Scientist: This site asks a binder to cover greasy side chains, satisfy exposed backbone and accommodate charges of both signs, across a patch of strands, loops and helix. The target is BolA-like protein 3 from Heterotrichida, and the binder is an antibody Fv.

The target sequence is: MALRIFRLVRSFSIELRVIEKIKKNLDDNAKIDVVDLSGGCGAMLQIKVSSDKFKGLTVVQQHRLVNKCIEGEDLHGFRLETSSLS

The starting heavy and light chains are: VH: QVQLVQSGGEVKKPGASVKVSCKASGYTFTSSSISWVRQAPGQGLEWMGWIFPRSGKTNYEQKFQGRVTMTTDTSTGTAYMELRSLTSDDTAVYYCARYGYGEGPPGGFWGMTVWGQGTTVTVSS VL: DIQLTQSPDSLAVSLGERATINCKSSQSFLDSKANLNVLAWYQQKPGQPPKLLIYWVDERASGVPDRFSGSGSGTDFTLTISSLQAEDVAVYYCQQFDLGQITFGGGTKVDIK

Structure prediction before any mutation:
Amino acid sequence: MALRIFRLVRSFSIELRVIEKIKKNLDDNAKIDVVDLSGGCGAMLQIKVSSDKFKGLTVVQQHRLVNKCIEGEDLHGFRLETSSLS
Amino acid sequence: QVQLVQSGGEVKKPGASVKVSCKASGYTFTSSSISWVRQAPGQGLEWMGWIFPRSGKTNYEQKFQGRVTMTTDTSTGTAYMELRSLTSDDTAVYYCARYGYGEGPPGGFWGMTVWGQGTTVTVSS
Amino acid sequence: DIQLTQSPDSLAVSLGERATINCKSSQSFLDSKANLNVLAWYQQKPGQPPKLLIYWVDERASGVPDRFSGSGSGTDFTLTISSLQAEDVAVYYCQQFDLGQITFGGGTKVDIK
């Protein structure tokens, strides 16, 4: 109940905000999938990002780029999966 | 270094309140949530609730609803947990713990990666 | 209203032998879209706060030796210590996150036999 009410009163879902932040700050052409693992609380995410901006980068470097994009969000944690497009 | 330093132990009478502080250092205080976890003598870990310092948003375990208040002071980087209407069942070590960026392999962050040293609260008549 | 049940409550294992700790959730918390469980394992030695060992079911935290491994899904999870060392004597807790709530298992004490 509380989780559903919390989700309804937010202006944007955390998923949409994270997608928009990654598009704006990393790559507007990225393929992004975000799933809320907290049952609507919005505090724990799985984030998958495919972007040409990751070409030539180590996995650590790719993840740091994504981390910068979402620094302003209230998250307990998230799991990242990154890859290059094609 | 990332640290959480808690206030000293306290002895309380039944019916009193206790407020434990948790001073954070070595990271951006508003970047992650803080949980409070307690442990009664000889018992397991019991989660009490969490707070996001940036928004002040909290979530309390149902058993503590109405008795616990978690707050932060972002200017000092300090989290607080206040527990009211104490009984002997509240005798425990109280920990603050930070969810946040681990120093380990990338993949995002998860888990209570940094813990305070614990604050012993003893409730006795 | 999710409970985590750990078994056994305690175990004694000879040095170099395998220790297996089980954690069972009263309900499945696997998100169908993510196919991922939010489950962690902690080690606690006497007089110390807990230390994160494993997160996301099977990922080791920084500095955790590779003799520690996690597995499982749905409702059944396992922490394995492949070759027990003297320094591994501790109480181990599983922990889950679901619906904004955090739940710890009851703990498993591991001793040297």
């Amino acid at each position: 109940m509380a989780l559903r009410i919390f989700r309804l009163v937010r202006s944007f879902s955390i998923e949409l905000r994270v997608i928009e932040k990654i598009k704006k700050n990393l790559d507007d052409n990225a393929k992004i999938d975000v799933v809320d693992l907290s049952g609507g609380c919005g505090a724990m995410l799985q984030i998958k990002v495919s972007s040409d901006k990751f070409k030539g980068l180590t996995v650590v470097q790719q993840h740091r780029l994504v981390n910068k994009c979402i620094e302003g969000e209230d998250l307990h944690g998230f799991r990242l999966e990154t890859s290059s497009l094609s | 270094q990332v640290q959480l330093v808690q206030s000293g132990g306290e002895v309380k009478k039944p019916g009193a309140s206790v407020k434990v502080s948790c001073k954070a250092s070595g990271y951006t205080f508003t970047s992650s949530s803080i949980s409070w976890v307690r442990q009664a003598p000889g018992q397991g870990l019991e989660w009490m609730g969490w707070i996001f310092p940036r928004s002040g948003k909290t979530n309390y375990e149902q058993k503590f609803q109405g008795r616990v208040t978690m707050t932060t002071d972002t200017s000092t980087g300090t989290a607080y947990m206040e527990l009211r209407s104490l009984t002997s069942d509240d005798t425990a070590v109280y920990y603050c713990a930070r969810y946040g960026y681990g120093e380990g392999p990338p993949g995002g962050f998860w888990g209570m990666t940094v813990w305070g040293q614990g604050t012993t609260v003893t409730v006795s008549s | 209203d999710i409970q985590l049940t750990q078994s056994p409550d305690s175990l004694a294992v000879s040095l170099g032998e395998r220790a297996t700790i089980n954690c069972k959730s009263s309900q499945s918390f696997l998100d169908s879209k993510a196919n991922l469980n939010v489950l962690a394992w902690y080690q606690q030695k006497p007089g110390q706060p807990p230390k994160l060992l494993i997160y996301w079911v099977d990922e080791r935290a920084s500095g955790v030796p590779d003799r520690f491994s996690g597995s499982g899904s749905g409702t059944d999870f396992t922490l394995t210590i492949s070759s027990l060392q003297a320094e591994d004597v501790a109480v181990y807790y599983c922990q889950q996150f679901d619906l904004g709530q955090i739940t710890f298992g009851g703990g498993t004490k591991v001793d040297i036999k």

Colleague: Every structure and outcome here is a model's prediction, with no binding measurements behind it. Numbering runs sequentially along each chain, without an antibody scheme. Binder residues are marked heavy or light, and all others are the target's. Each step is compared with the parent sequence, the best design so far.

Scientist: The first step combines heavy Pro106Val and light Val38Trp. The proline rests on target Val59 and His63, the valine on Leu37 and Met44. What happens?

Colleague: The variant is a poorer predicted binder. Heavy Val106 meets Arg79 instead, and light Trp38 finds no new partner. Light Ala34 loses Val35 and light Trp56 loses Phe78, so the added bulk may disturb its neighbours.

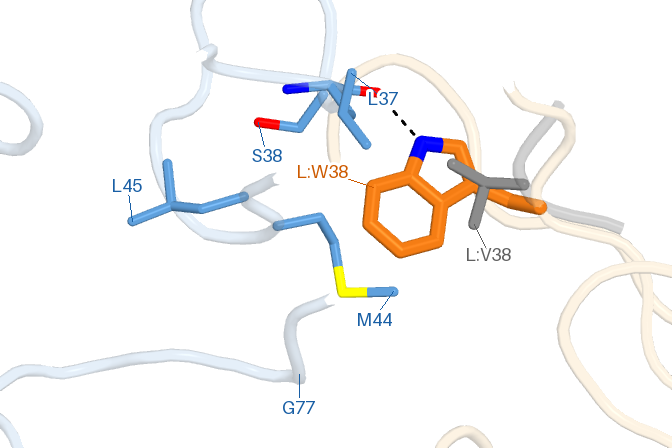
Light Val38Trp near target Leu37 and Met44, with the old side chain gray, the new one orange and target residues blue. Dashes in these pictures mark polar contacts in a single prediction; some don't hold up in repeat predictions, and the text doesn't count them.

Scientist: What about heavy Phe52Gly with light Leu36Ile and Glu59Tyr? The phenylalanine covers target Ala43, Asp74, Leu75 and His76, while the leucine lies against Arg79 and the glutamate pairs with its charge.

Colleague: The predicted effect is negative, and the pose shifts. Light Ile36 adds Leu37 and Gln46, but heavy Gly52 only grazes Asp74 and light Tyr59 has no stable partner. Heavy Arg54 also loses its salt bridge to Asp74. The lost ring and charge pairs probably outweigh the gains.

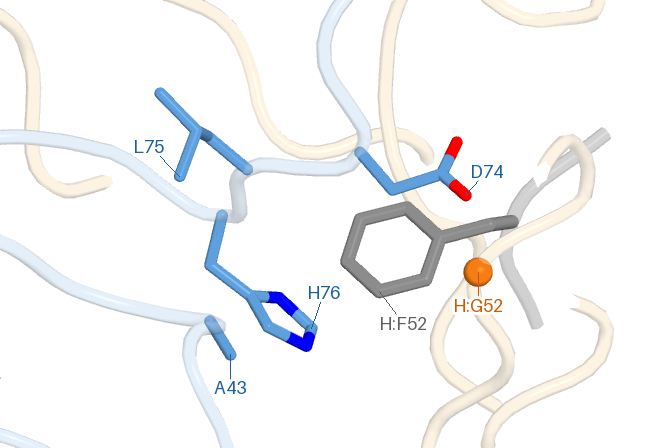
Heavy Phe52Gly beside target Ala43, Asp74, Leu75 and His76.

Scientist: Light Ala34 touches target Val35, and light Phe97 sits against Ser38, Met44 and His76. How do light Ala34Asn and Phe97Ile fare?

Colleague: They underperform in silico. Light Asn34 only brushes the target, and light Ile97 keeps Met44 and His76 but loses Ser38. A branched chain may span this surface less well than a flat ring, though either substitution could be responsible.

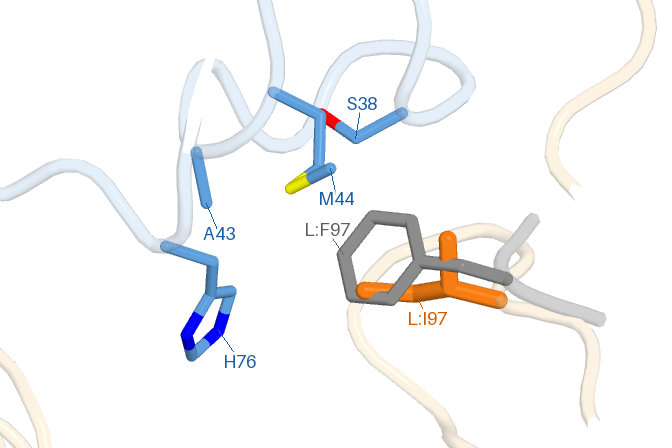
Light Phe97Ile among target Ser38, Met44 and His76.

Scientist: Next come heavy Ser33Gln and Tyr101Asn with light Phe97Leu. The serine hydrogen-bonds to target His76, the tyrosine has no regular partner, and the phenylalanine is the same ring.

Colleague: This is expected to be a weaker binder. Heavy Gln33 keeps the hydrogen bond and heavy Asn101 reaches Phe78, but light Leu97 also misses Ser38. Heavy Trp50 loses its hydrogen bond to His76, suggesting that the fit around that histidine is easily upset.

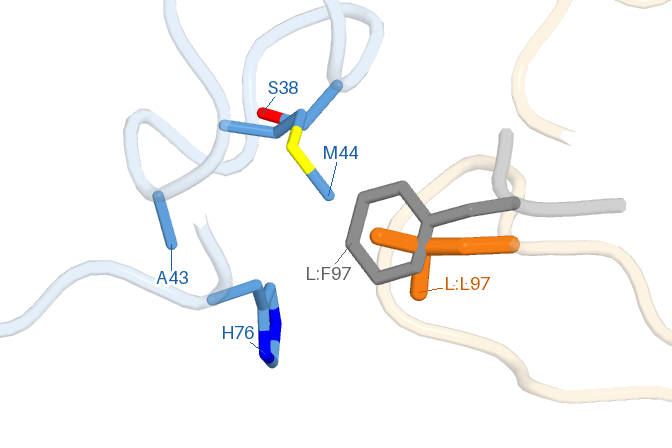
Light Phe97Leu with target Ser38, Met44 and His76.

Scientist: Suppose heavy Phe52Gly comes with heavy Gly108Asn and light Leu99Phe. That ring covers the target's Asp74 loop, the glycine skims Phe78 and Leu80, and the leucine touches Gly39 while bonding backbone to backbone with Ser38.

Colleague: The combination is predicted to be harmful. No reliable pose emerges, so there are no new contacts to interpret. Losing the ring is a plausible cause, but it isn't isolated.

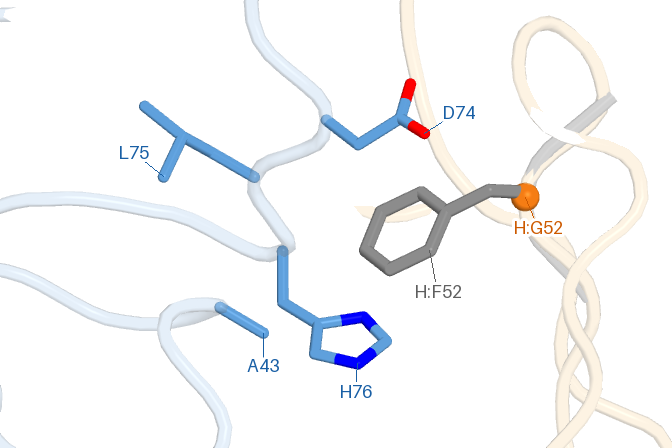
Heavy Phe52Gly, with the variant laid onto the earlier pose near target Ala43, Asp74, Leu75 and His76.

Scientist: And heavy Gly100Pro and Gly107Asp with light Leu99Ile? Heavy Gly100 makes no lasting contact, heavy Gly107 bonds through its backbone to target His63 and Leu80, and the leucine holds Ser38 and Gly39.

Colleague: That gives a poorer predicted binder. Heavy Pro100 hardly reaches the target. Heavy Asp107 keeps Leu80, but the His63 bond passes to heavy Pro106, and light Ile99 loses Gly39. Replacing glycines may restrict the shapes this heavy loop needs.

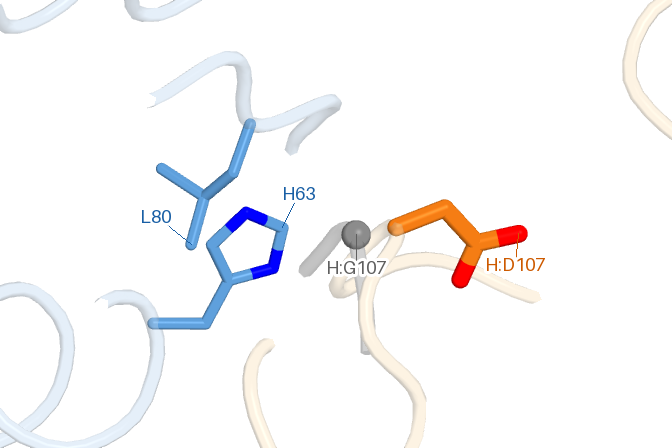
Heavy Gly107Asp beside target His63 and Leu80.

Scientist: Neither heavy Gly104 nor light Asp31 has a steady hold on the target. What do heavy Gly104Asp and light Asp31Asn do?

Colleague: The design is expected to be a stronger binder, and it becomes the parent sequence. Heavy Asp104 forms a salt bridge with Arg64. Light Asn31 hydrogen-bonds to the backbone of Asp36 and lies against Leu37, which light Leu36 now touches too. A neutral amide probably suits the vicinity of Asp36 better than another acid, though the substitutions share the credit.

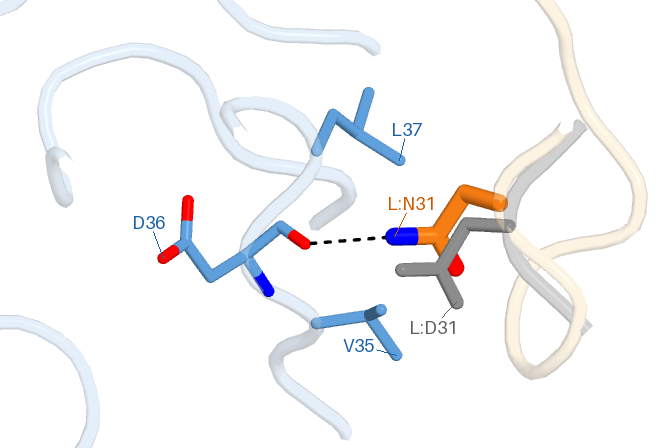
Light Asp31Asn next to target Val35, Asp36 and Leu37.

Scientist: Now take heavy Glu103Tyr and light Leu99Lys. The glutamate just brushes target Arg64, and the leucine still meets Ser38 and Gly39.

Colleague: The pair is predicted to be harmless, with no real gain, and isn't kept. Heavy Tyr103 only grazes Asn67. Light Lys99 preserves the leucine's contacts, plausibly because the hydrogen bond uses backbone and the lysine's stem can lie along Gly39.

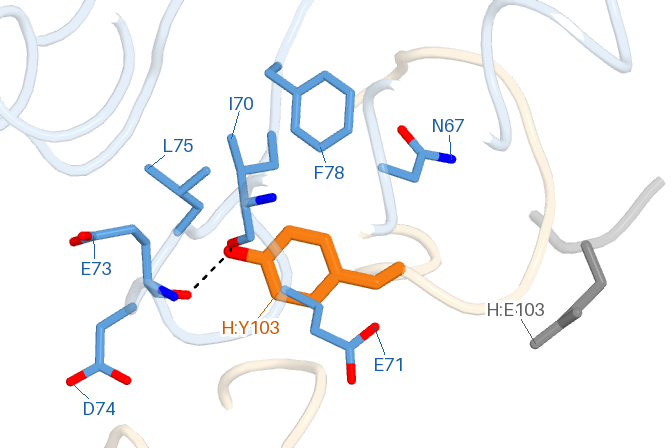
Heavy Glu103Tyr near target Asn67, Glu71 and Leu75, with the old binder laid onto the new pose.

Scientist: How about heavy Gly108Asp with light Ala34Lys and Phe97Tyr? The glycine skims target Phe78 through Leu80, the alanine touches Val35, and the ring meets Ser38, Met44 and His76.

Colleague: Their predicted effect is negative. Light Tyr97 keeps the ring's contacts and adds a hydrogen bond to His76. However, light Lys34 leaves Val35, heavy Asp108 engages little, and heavy Asp104 loses Arg64. Those losses may mask anything the hydroxyl offers.

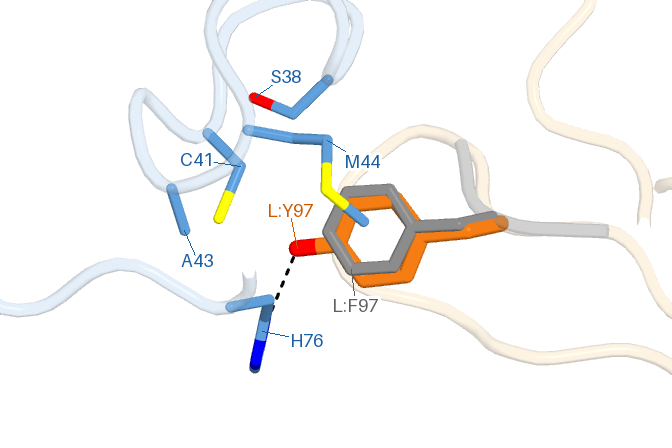
Light Phe97Tyr among target Ser38, Cys41, Met44 and His76.

Scientist: In this parent sequence, heavy Phe109 bonds backbone to backbone with target Phe78, and light Leu36 rests on Leu37 and Arg79. What follows from heavy Phe109Arg and light Leu36Ile?

Colleague: Predicted binding is about unchanged, so the parent sequence stays. Heavy Arg109 keeps the backbone bond and settles against Phe78, while light Ile36 has the leucine's partners. Heavy Asp104 loses its salt bridge, perhaps cancelling any gain.

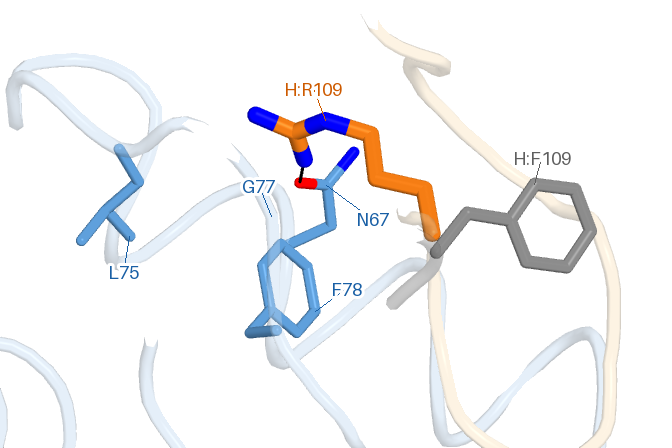
Heavy Phe109Arg near target Leu75, Gly77 and Phe78.

Scientist: Consider heavy Ser55Asp with light Leu36Ile and Leu99Phe. The serine hydrogen-bonds to target Asp74, and the leucines have the contacts we've described.

Colleague: This variant underperforms in silico. Light Phe99 keeps Ser38 and Gly39, and light Ile36 loses Arg79. The likeliest trouble is heavy Asp55, which replaces a hydrogen bond with a negative charge close to Asp74.

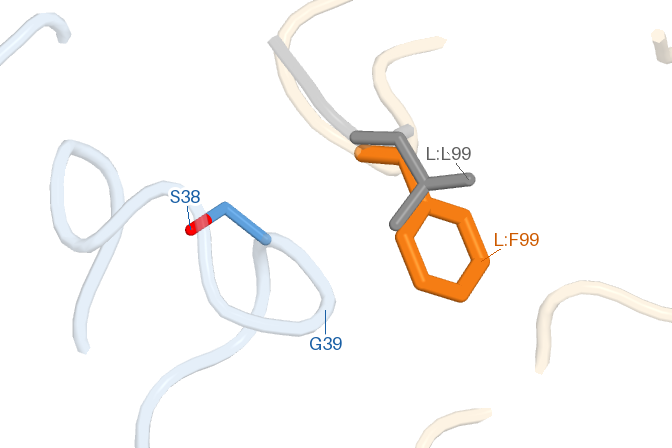
Light Leu99Phe beside target Ser38 and Gly39.

Scientist: What if heavy Phe109Arg comes with heavy Ser32Gly and light Asp98Tyr? The phenylalanine has its backbone bond to target Phe78, while the serine only grazes Leu75 and the aspartate Ser38.

Colleague: It outperforms the parent sequence in silico and replaces it. Heavy Arg109 keeps that bond, lies along Gly77 and Phe78, and hydrogen-bonds to the backbone of Leu75. Light Tyr98 covers Ser38 and Gly39, where a glycine leaves room for a ring. Heavy Gly32 remains marginal, and heavy Tyr99 takes over Met44 from heavy Trp110. Since the arginine appeared earlier without a net gain, its benefit may depend on its company.

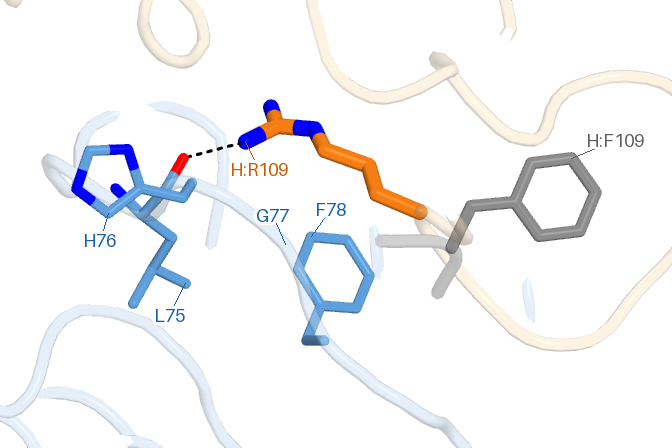
Heavy Phe109Arg along target Leu75, His76, Gly77 and Phe78.

Scientist: Heavy Phe52 still covers target Ala43 and Asp74 through His76, and heavy Arg54 touches Gly72 and bonds to its backbone. What of heavy Phe52Asp and Arg54Phe?

Colleague: The result is a far poorer predicted binder. Heavy Asp52 puts like charge beside Asp74, and heavy Phe54 touches Gly72 without a hydrogen bond. Heavy Lys57 gains a salt bridge to Asp74, but heavy Ser33 loses its bond to His76 and heavy Asp104 its bridge to Arg64. Repulsion probably compounds the missing ring.

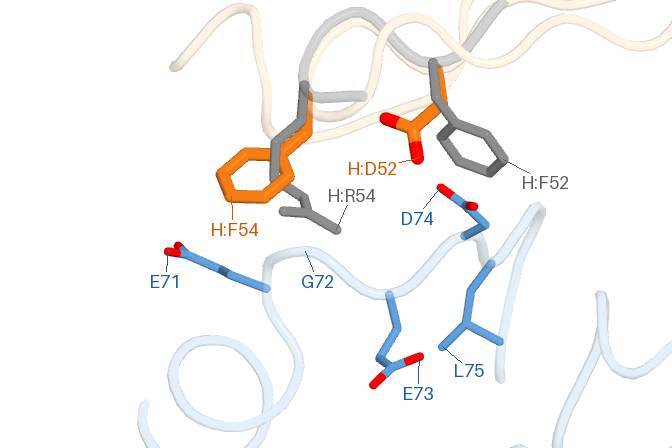
Heavy Phe52Asp and Arg54Phe near target Gly72, Asp74 and Leu75, with the old binder laid onto the new pose.

Scientist: And heavy Phe52Arg with Arg54Asn, replacing the same residues on that target loop?

Colleague: This too is expected to be a much weaker binder. Heavy Arg52 forms a salt bridge with Asp74, and heavy Asn54 keeps the Gly72 bond. Yet this position no longer covers Ala43 or Leu75, and heavy Gly107 and Arg109 lose their bonds to Leu80 and Leu75, respectively. Complementary charge apparently cannot replace the ring's fit.

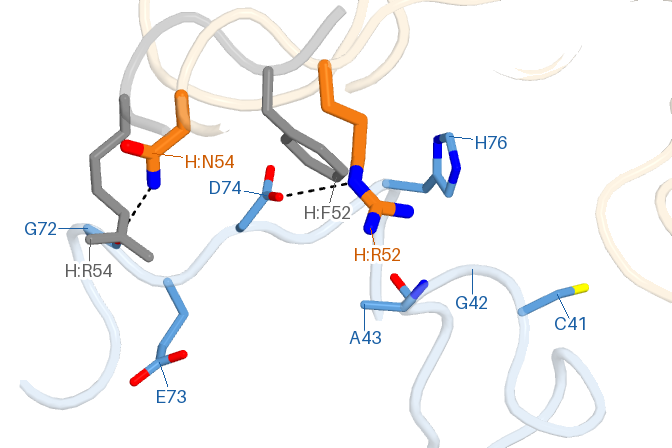
Heavy Phe52Arg and Arg54Asn around target Gly72, Asp74 and His76.

Scientist: Another step joins heavy Glu103Tyr to light Ser32Glu and Leu36Ile. The glutamate skims target Arg64, the serine has no consistent partner, and the leucine meets Leu37 and Arg79.

Colleague: The predicted effect is roughly neutral, and nothing carries forward. Heavy Tyr103 only brushes Val60, His63 and Arg64, light Glu32 stays unengaged, and light Ile36 retains just Arg79. No firm new contact forms, which may explain the lack of gain.

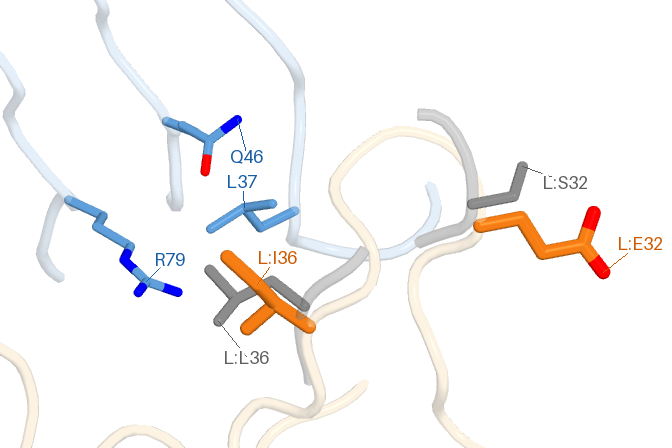
Light Leu36Ile and Ser32Glu, shown with target Leu37, Gln46 and Arg79.

Scientist: What about heavy Glu103Tyr with heavy Thr113Ser and light Val57Ala? The glutamate again skims target Arg64, and the other two have no stable target contact.

Colleague: Together they are predicted to be helpful, giving a new parent sequence. Heavy Tyr103 now rests on Val60 and Arg64 and hydrogen-bonds to the latter, while heavy Asp104 loses its salt bridge. Heavy Ser113 and light Ala57 remain unengaged. They might help seat the tyrosine indirectly, but the contacts don't explain why it settles only here.

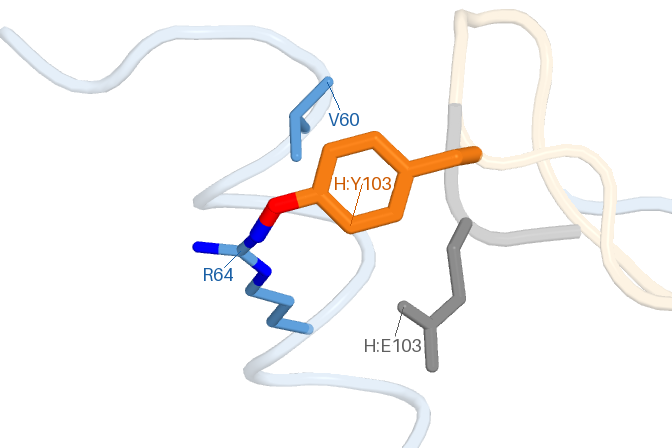
Heavy Glu103Tyr by target Val60 and Arg64, with the old binder laid onto the new pose.

Scientist: Heavy Ser55 bonds to target Asp74, and heavy Arg109 runs along Leu75, Gly77 and Phe78. How do heavy Ser55Tyr and Arg109Asn compare?

Colleague: They make a poorer predicted binder. Heavy Tyr55 scarcely reaches Asp74, and heavy Asn109 loses steady contact, including the backbone bond. The first position probably needs a small donor, and the second a side chain with more reach.

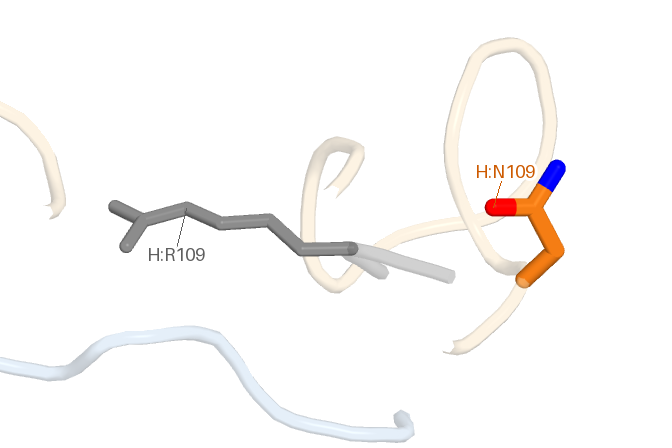
Heavy Arg109Asn, with the old binder laid onto the new pose and no target residue close enough to draw.

Scientist: Then there are heavy Ser33Gly, Arg54Ile and Pro105Tyr. The serine touches and hydrogen-bonds to target His76, the arginine now simply rests on Gly72, and the proline has no regular partner.

Colleague: The predicted effect is negative. Heavy Ile54 still meets Gly72 and heavy Tyr105 finds nothing, while heavy Gly33 loses the His76 bond and light Leu99 loses Gly40. The missing hydroxyl is a reasonable suspect, though it isn't isolated.

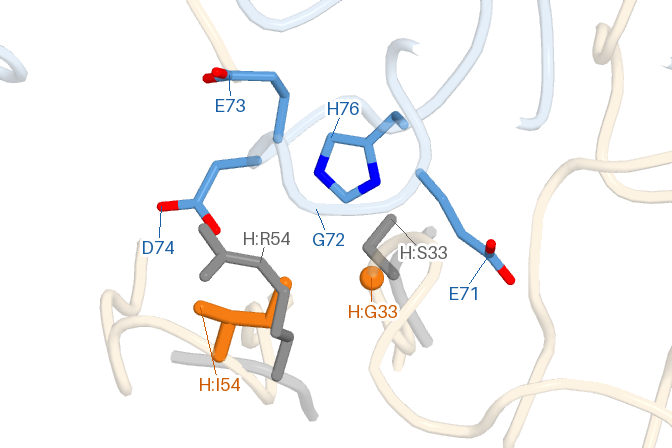
Heavy Arg54Ile and Ser33Gly near target Gly72, Asp74 and His76.

Scientist: Which design comes out best overall?

Colleague: The one carrying heavy Ser32Gly, Glu103Tyr, Gly104Asp, Phe109Arg and Thr113Ser, with light Asp31Asn, Val57Ala and Asp98Tyr. It is a far better predicted binder than the start, with a confidently modelled interface.

Its sequences are: VH: QVQLVQSGGEVKKPGASVKVSCKASGYTFTSGSISWVRQAPGQGLEWMGWIFPRSGKTNYEQKFQGRVTMTTDTSTGTAYMELRSLTSDDTAVYYCARYGYGYDPPGGRWGMSVWGQGTTVTVSS VL: DIQLTQSPDSLAVSLGERATINCKSSQSFLNSKANLNVLAWYQQKPGQPPKLLIYWADERASGVPDRFSGSGSGTDFTLTISSLQAEDVAVYYCQQFYLGQITFGGGTKVDIK

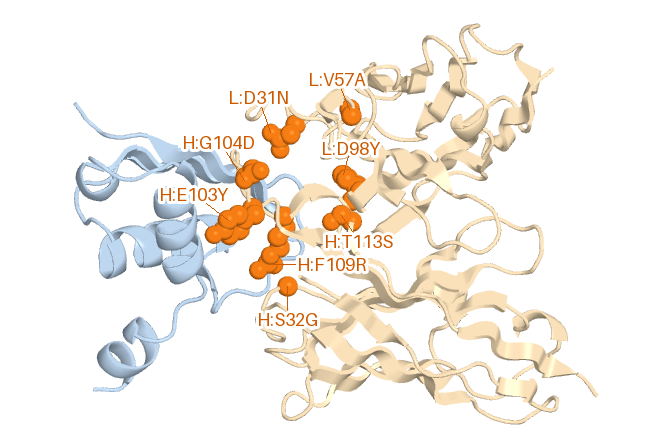
The whole final complex, with the target pale blue, the binder pale orange and side chains that differ from the start as orange spheres.

Scientist: So what does this target want from a binder?

Colleague: The predictions favor aromatic cover around target His76, from heavy Trp50, Phe52 and Tyr99 and light Phe97, with small hydroxyls at heavy Ser33 and Ser55 bonding to His76 and Asp74. They favor backbone pairing through heavy Gly107 to Leu80, heavy Arg109 to Phe78 and light Leu99 to Ser38, with the long arginine also reaching Leu75.

Around the edges, they favor neutral light Asn31 by Asp36, small light Ala34 on Val35, light Tyr98 over Gly39, acidic light Glu59 against Arg79, and heavy Tyr103 where it can settle on Val60 and Arg64. Light Leu36, Val38 and Trp56 supply nonpolar cover for Leu37.

They disfavor acids beside Asp74, removing the rings at heavy Phe52 or light Phe97, and replacing heavy Gly107 or Gly108. Because the substitutions come in groups, these preferences are inferences, and a new hydrogen bond or salt bridge is no guarantee of a predicted gain when the surrounding fit suffers.